The target is a thioredoxin family protein from Cytophagales.

Target sequence: MFGLFRKDDSVKIIDRVWLSTPAKWNACVAMLKANPACLFIAWFEDTSLQLKSLLGNEAPVFLANEVNYVNGRLVMMVEHYPLAQTEQDFFKRLQLREVPVLSALDEPLFMQFGGERTVELMKKLGMGEDEILGHDLITSSIRRAQQKISRSVKVEQKAPSQEKWFALNFRN

Starting minibinder: MSERKKRYIKYLLNKMAERGRIPKDEEKREEIAREILEMIDEGDEFAPFVLAQLYKLAGKEIDESVFRELLDE

Modelled complex:
């Protein structure tokens, strides 16, 4: 009975959150420059294309379905997938124990749950473009949002962008 | 909606203003405090983002246990 209520086999997520997508991308440029062993992984084709346009076509940016092994590189997820189970299945397949996930408050995932108010308030609290938020409570908050999304999705339809994914799968 | 939570949020904002992190305008700080309390009372999914920013900007003057109490409500 007690084991049924624990999620101890989940891969640990280390969330890093920026105010905006441009700020997140600038940080990715700096990360690659500082550590050429970075491996950036995107869930959506549109995300991959955006980052490649900034880093160059030969930069280590891949779609999740293109990656079968990590080979000692530092994995950086450049967005959340709307469904947490999809993320966990992927991380476990790669035998990862701890995964950094990079987010921006202007992404569709956050806009589904009052993201406009959140961004406005963060700016009033002085959050700058270069600031990064990370905390276990933020990770738990994102997981709860993903759980709510999961309850609304009966038969998932794949999409080339996060925006289109929500248009197809999440009706509010 | 606890009066304790309201006083604590106002205390945090006052500390941030003293450090130059947010405007010193009292009317603006009162508005910010009201908006934060509304997010918490409504159970806004991303209220923890706002509280994490408060924790970060207020520095070590905040007991982490009291901060977590705000989020766990």
């Amino acid at each position: 009975m007690f084991g049924l209520f624990r999620k101890d086999d989940s891969v640990k997520i280390i969330d890093r959150v920026w105010l905006s997508t441009p700020a997140k991308w600038n940080a990715c440029v700096a990360m690659l420059k500082a550590n050429p062993a970075c491996l950036f992984i995107a869930w959506f084709e549109d995300t991959s294309l955006q980052l490649k346009s900034l880093l160059g076509n030969e930069a280590p940016v891949f779609l999740a379905n293109e990656v079968n092994y990590v080979n000692g590189r530092l994995v950086m997820m450049v967005e959340h997938y709307p469904l947490a189970q999809t993320e966990q299945d992927f991380f476990k397949r790669l035998q990862l124990r701890e995964v950094p996930v990079l987010s921006a408050l202007d992404e569709p995932l956050f806009m589904q749950f009052g993201g406009e108010r959140t961004v406005e308030l963060m700016k009033k609290l002085g959050m700058g473009e270069d600031e990064i938020l990370g905390h276990d409570l933020i990770t738990s908050s994102i997981r709860r949002a993903q759980q709510k999304i999961s309850r609304s999705v009966k038969v998932e339809q794949k999409a080339p962008s996060q925006e289109k994914w929500f248009a197809l799968n999440f009706r509010n | 909606m606890s009066e304790r939570k309201k006083r604590y949020i106002k205390y945090l904002l006052n500390k941030m203003a003293e450090r130059g992190r947010i405007p010193k305008d009292e009317e603006k700080r009162e508005e910010i405090a009201r908006e934060i309390l509304e997010m918490i009372d409504e159970g806004d999914e991303f209220a923890p983002f706002v509280l994490a920013q408060l924790y970060k900007l207020a520095g070590k003057e905040i007991d982490e246990s009291v901060f977590r109490e705000l989020l766990d409500e």

All structures and binding effects described here come from computation, not measurement.

Where the first step changes the binder's isoleucine 32 to valine, predicted affinity is preserved. In helix 2, the smaller side chain still lies against the target's Lys124 and also meets Leu125, so the extra carbon seems dispensable. The starting design remains the best design so far.

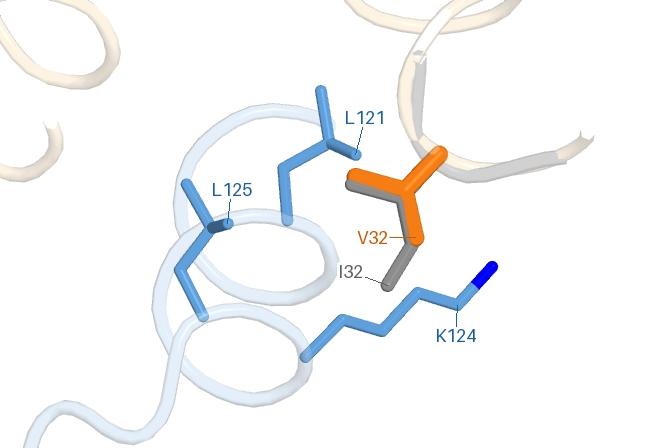
Isoleucine 32 to valine, with the old side chain gray, the new one orange, and the target's Leu121, Lys124 and Leu125 blue. Throughout, dashed lines are the polar contacts of just the one model drawn; the description keeps to bonds found in a majority of the models.

What lysine 56 to valine and leucine 71 to aspartate produce is weaker predicted binding. In helix 3, Val56 touches the target's Leu133 but gives up a salt bridge to Glu131 and a hydrogen bond to the Ile132 backbone. Loop residue Asp71 trades hydrophobic contact with the target's Leu137 for a salt bridge to Arg144. Either loss could matter, and both substitutions are dropped.

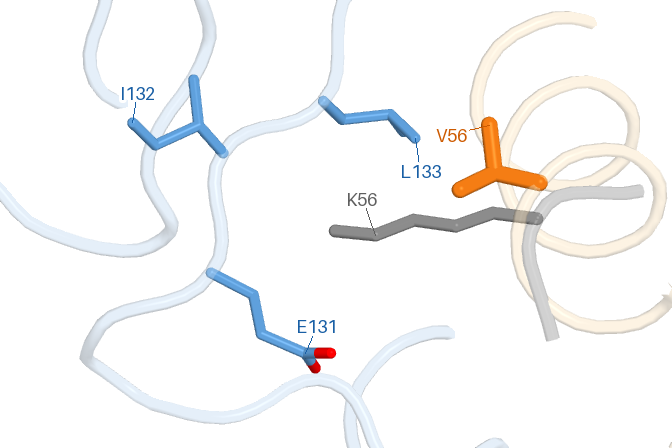
Lysine 56 to valine, with the target's Glu131, Ile132 and Leu133.

Carrying arginine 21 to leucine and glutamate 35 to phenylalanine, the binder is expected to attach less firmly. Loop position 21 had only grazed the target. In helix 2, Phe35 rests against the target's Glu120, Leu121 and Lys124, but cannot keep the glutamate's salt bridge to Lys124, a plausible cost.

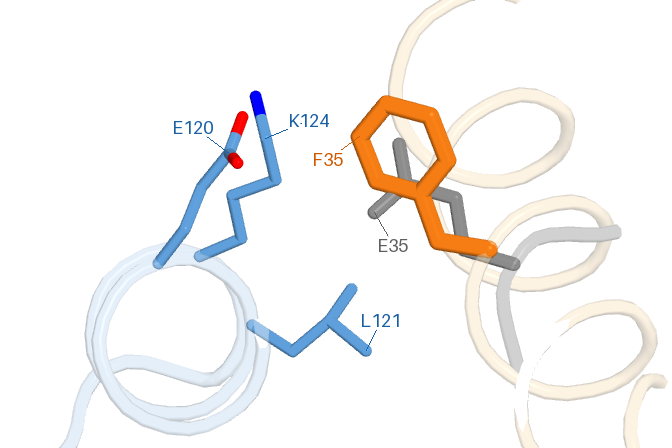
Glutamate 35 to phenylalanine, with the target's Glu120, Leu121 and Lys124.

In terms of predicted binding, phenylalanine 46 to asparagine leaves the binder on par with the best design so far. At the start of helix 3, the ring touched the target's Phe110, Phe113, Ser141, Ile142 and Ala145. Asparagine stays against Phe113 and hydrogen-bonds to Thr118 and the Phe110 backbone, perhaps offsetting the lost packing. It is not adopted.

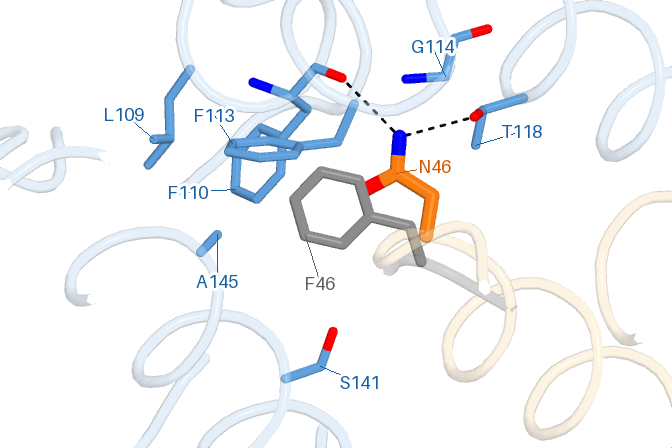
Phenylalanine 46 to asparagine, with target residues including Phe110, Phe113 and Thr118.

Where glutamine 53 to arginine is made in helix 3, modelled affinity holds steady. Arginine keeps contact with the target's Met122 and Leu125, hydrogen-bonds to the backbone of Leu125 and Gly126, and pairs with Glu131. The binder's Lys56 loses its own bridge to Glu131, so the gains may cancel. Glutamine stays.

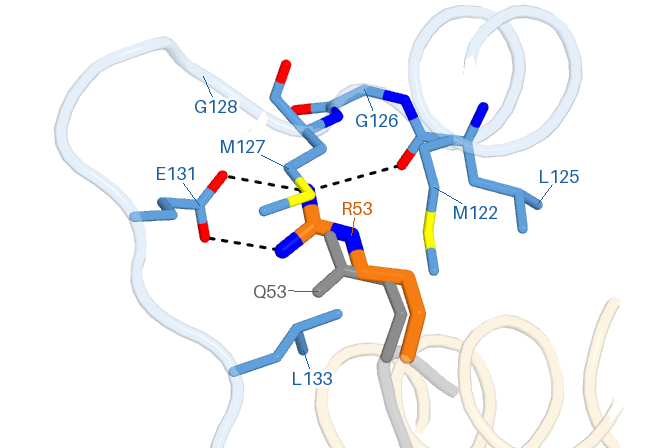
Glutamine 53 to arginine, with target residues including Met122, Leu125, Gly126 and Glu131.

What isoleucine 62 to valine produces is tighter computed binding, and it is carried forward. Neither side chain at this loop position holds a steady contact with the target, so any effect is probably indirect. Elsewhere, the binder's Gln53 gains a hydrogen bond to the target's Leu125 backbone, and its Tyr55 reaches the target's His135.

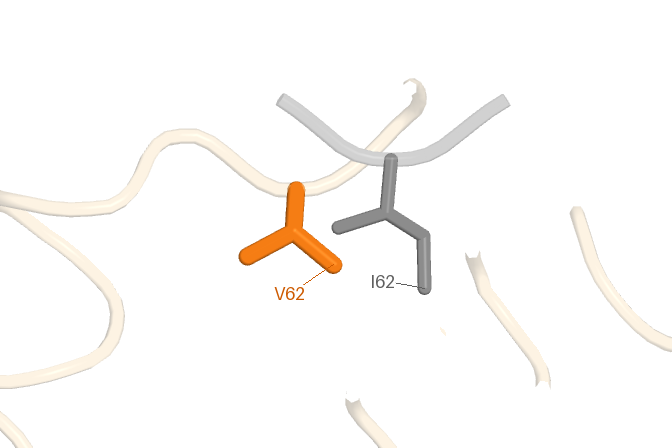
Isoleucine 62 to valine, with no target residue near enough to show.

Carrying glutamate 45 to leucine and phenylalanine 46 to leucine, the binder is predicted to attach more firmly, and this becomes the best design so far. In the loop before helix 3, Leu45 gives up salt bridges to the target's Arg144 and Lys148 but keeps Phe113, Ala145 and a backbone hydrogen bond to Ser141. Leu46 settles against the target's Phe110, Phe113 and Thr118. Leucines may suit this largely hydrophobic patch, though their contributions cannot be separated.

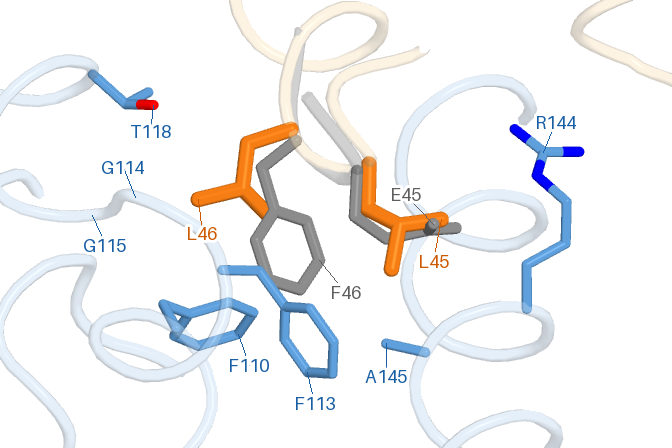
Glutamate 45 and phenylalanine 46 to leucine, with target residues including Phe110, Phe113, Thr118 and Ala145.

For target binding, phenylalanine 49 to leucine with glutamate 64 to aspartate makes the binder inferior, by prediction, to the best design so far. From helix 3, Phe49 filled a pocket lined by the target's Val17, Leu105, Phe110, Ile138, Ser141 and Ile142. Leucine retains only Val17 and Ile138, adding Leu133. Since Asp64 in helix 4 keeps the hydrogen bond to the target's His135, an underfilled pocket is the likelier cause.

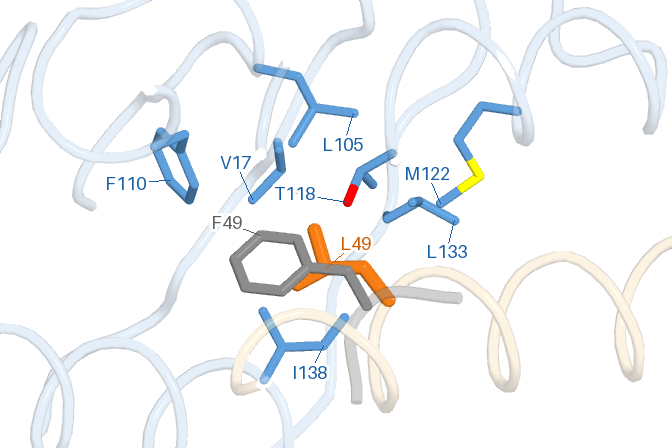
Phenylalanine 49 to leucine, with target residues including Val17, Leu105, Phe110 and Ile138.

Where aspartate 44 to asparagine and leucine 57 to isoleucine are made, predicted affinity is preserved. Loop position 44 only brushes the target's Phe113 and Arg117, before and after, and position 57 in helix 3 is similarly marginal. Little seems at stake, and neither substitution is kept.

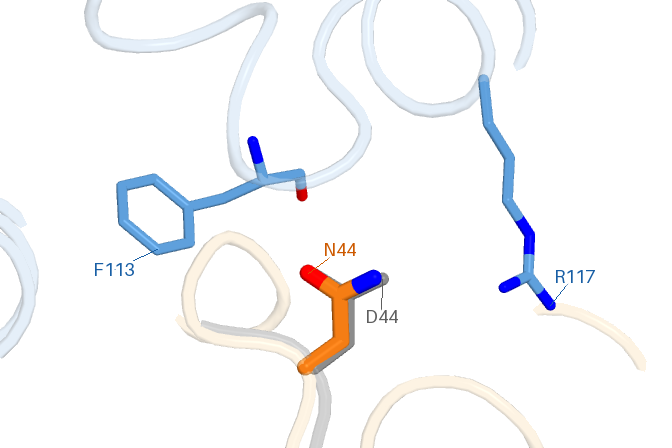
Aspartate 44 to asparagine, with the target's Phe113 and Arg117.

What glutamine 53 to methionine produces is weaker modelled binding. Methionine keeps the target's Met122 and Met127 and adds Leu133, but loses Leu125, including the backbone hydrogen bond. Since arginine was tolerated, this position seems to favor a hydrogen-bond donor.

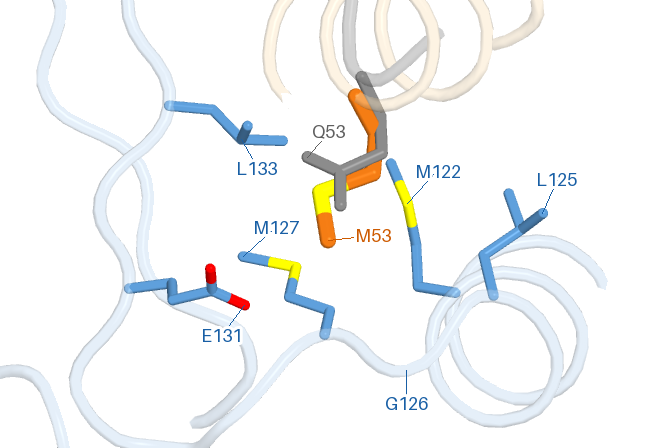
Glutamine 53 to methionine, with target residues including Met122, Leu125, Met127 and Leu133.

Carrying leucine 45 to glutamine and glutamate 73 to tyrosine, the binder is expected to hold the target less firmly. Gln45 keeps the leucine's contacts and adds a hydrogen bond to the target's Ser141 backbone. The terminal Tyr73 exchanges a salt bridge with the target's Arg143 for contacts with Leu137, Ser140 and Arg144. That lost bridge, or a polar group beside the target's Phe113, may be responsible.

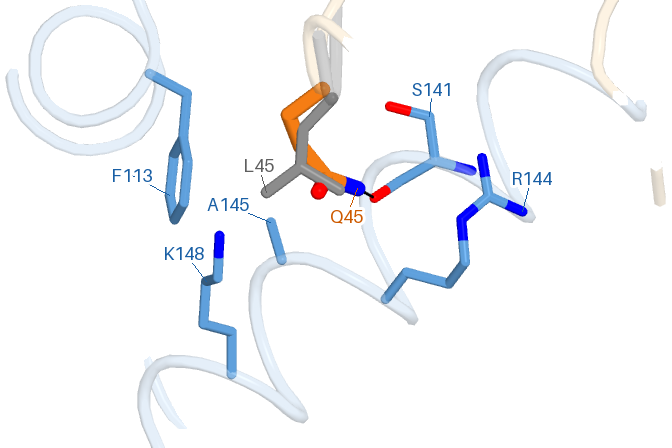
Leucine 45 to glutamine, with target residues including Phe113, Ser141 and Ala145.

In computed binding, isoleucine 36 to valine with leucine 70 to methionine leaves the binder level with the best design so far, which stands. In helix 2, Val36 keeps the target's Leu121 but loses Leu125. Position 70 in helix 4 bonds to the target's Arg144 through its backbone, which methionine does equally well.

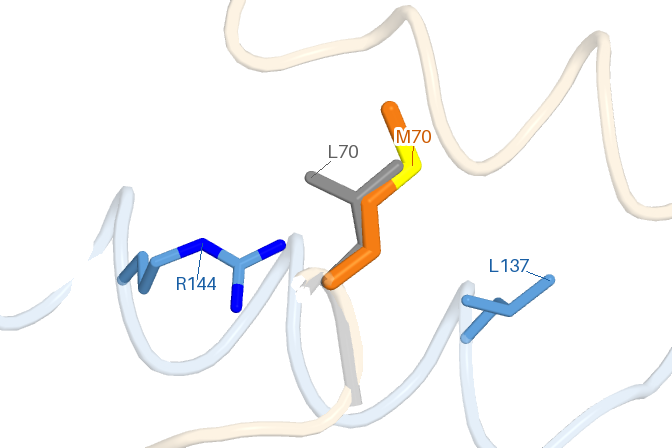
Leucine 70 to methionine, with the target's Leu137 and Arg144.

Where glutamate 64 to tryptophan is made, predicted affinity slips. Tryptophan keeps the hydrogen bond to the target's His135 and adds packing against His135 and Leu137, so local contacts do not explain the result. Its bulk may shift the binder, whose Ile36 and Met39 lose the target's Leu121 and Arg117, respectively.

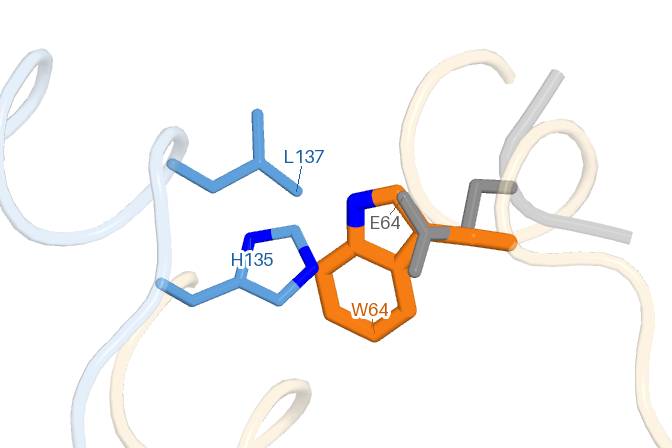
Glutamate 64 to tryptophan, with the target's His135 and Leu137.

What methionine 16 to alanine and leucine 71 to isoleucine produce is tighter predicted binding, and both are carried forward. In helix 1, Ala16 loses the methionine's contact with the target's Leu125. Ile71 keeps the target's Leu137 but releases Asp136 and Ser140. These losses do not explain the gain, though the binder's Glu31 now pairs with the target's Lys124, and its Leu57 meets Leu125.

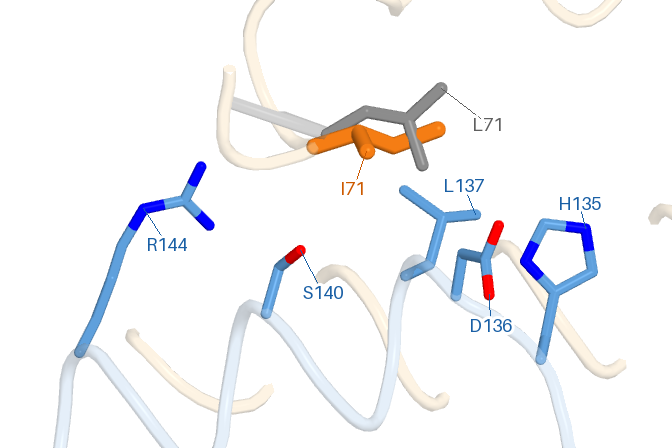
Leucine 71 to isoleucine, with target residues including Asp136, Leu137 and Ser140.

Carrying glutamine 53 to methionine on this updated background, the binder is modelled to attach less firmly. Methionine reaches the target's Glu131 and Leu133 but again forfeits Leu125 and its backbone hydrogen bond, supporting the case for a donor here.

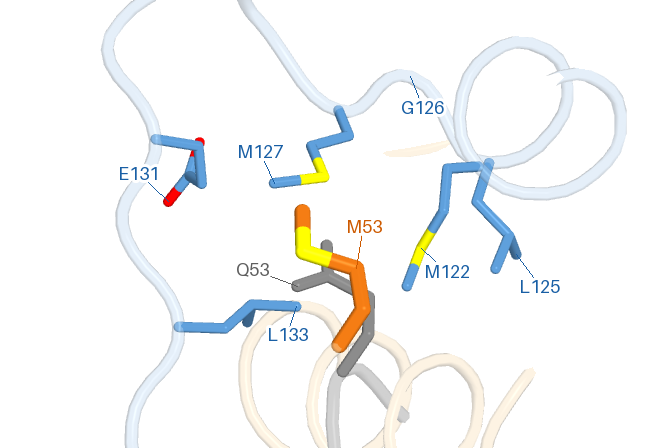
Glutamine 53 to methionine, with target residues including Leu125, Glu131 and Leu133.

In terms of predicted binding, lysine 28 to leucine with lysine 56 to phenylalanine puts the binder behind the best design so far. Position 28 in helix 2 has no lasting target contact either way. Phe56 hardly reaches the target's Glu131, losing the salt bridge and the hydrogen bond to the Ile132 backbone. Valine lost the same interactions, which points to position 56, although neither substitution was tested alone.

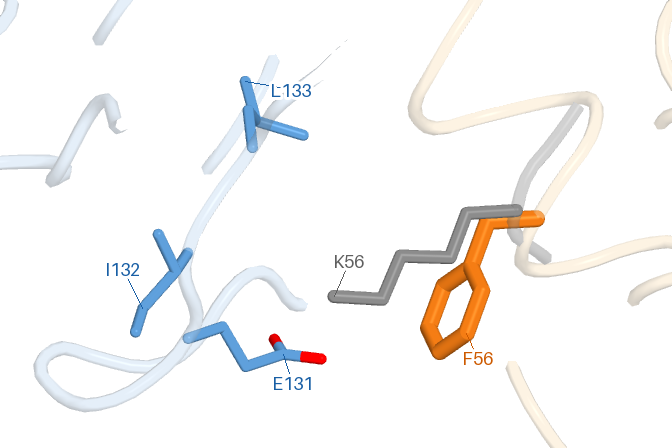
Lysine 56 to phenylalanine, with the target's Glu131, Ile132 and Leu133.

The best design overall carries Ala16, Leu45, Leu46, Val62 and Ile71. It is predicted to bind far better than the start, with a confidently modelled interface.

Final sequence: MSERKKRYIKYLLNKAAERGRIPKDEEKREEIAREILEMIDEGDLLAPFVLAQLYKLAGKEVDESVFRELIDE

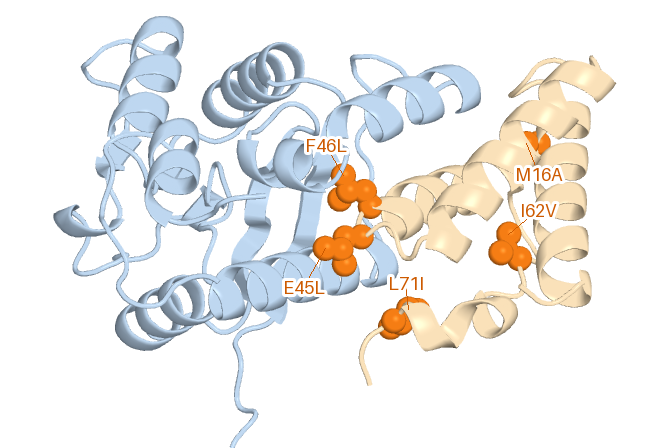
The final complex, with the target pale blue, the binder pale orange and the changed side chains as orange spheres.

The predictions favor a hydrophobic center built on the binder's helix 3. Position 49 appears to need a large ring to fill the pocket around the target's Val17, Leu105, Phe110 and Ile138. Leucines at 45 and 46 together suit the target's Phe113 patch, although 46 also accepts asparagine. The binder's Val50 covers the target's Leu121 and Met122, while its Pro48, Leu51, Ala52, Tyr55 and Ile71 surround the target's Leu137.

Around that center, the predictions favor polar partners: a donor at binder position 53 for the target's Leu125 backbone, lysine at 56 for Glu131 and the Ile132 backbone, and glutamate at 35 for Lys124. Acidic binder residues also meet the target's Arg117, Arg143 and Arg144. Smaller side chains at binder positions 16 and 62 accompany predicted gains without touching the target steadily. The changes to avoid appear to be shrinking Phe49, placing tryptophan at 64, and replacing the polar residues at 35, 53 or 56 with hydrophobic ones, even when they add packing.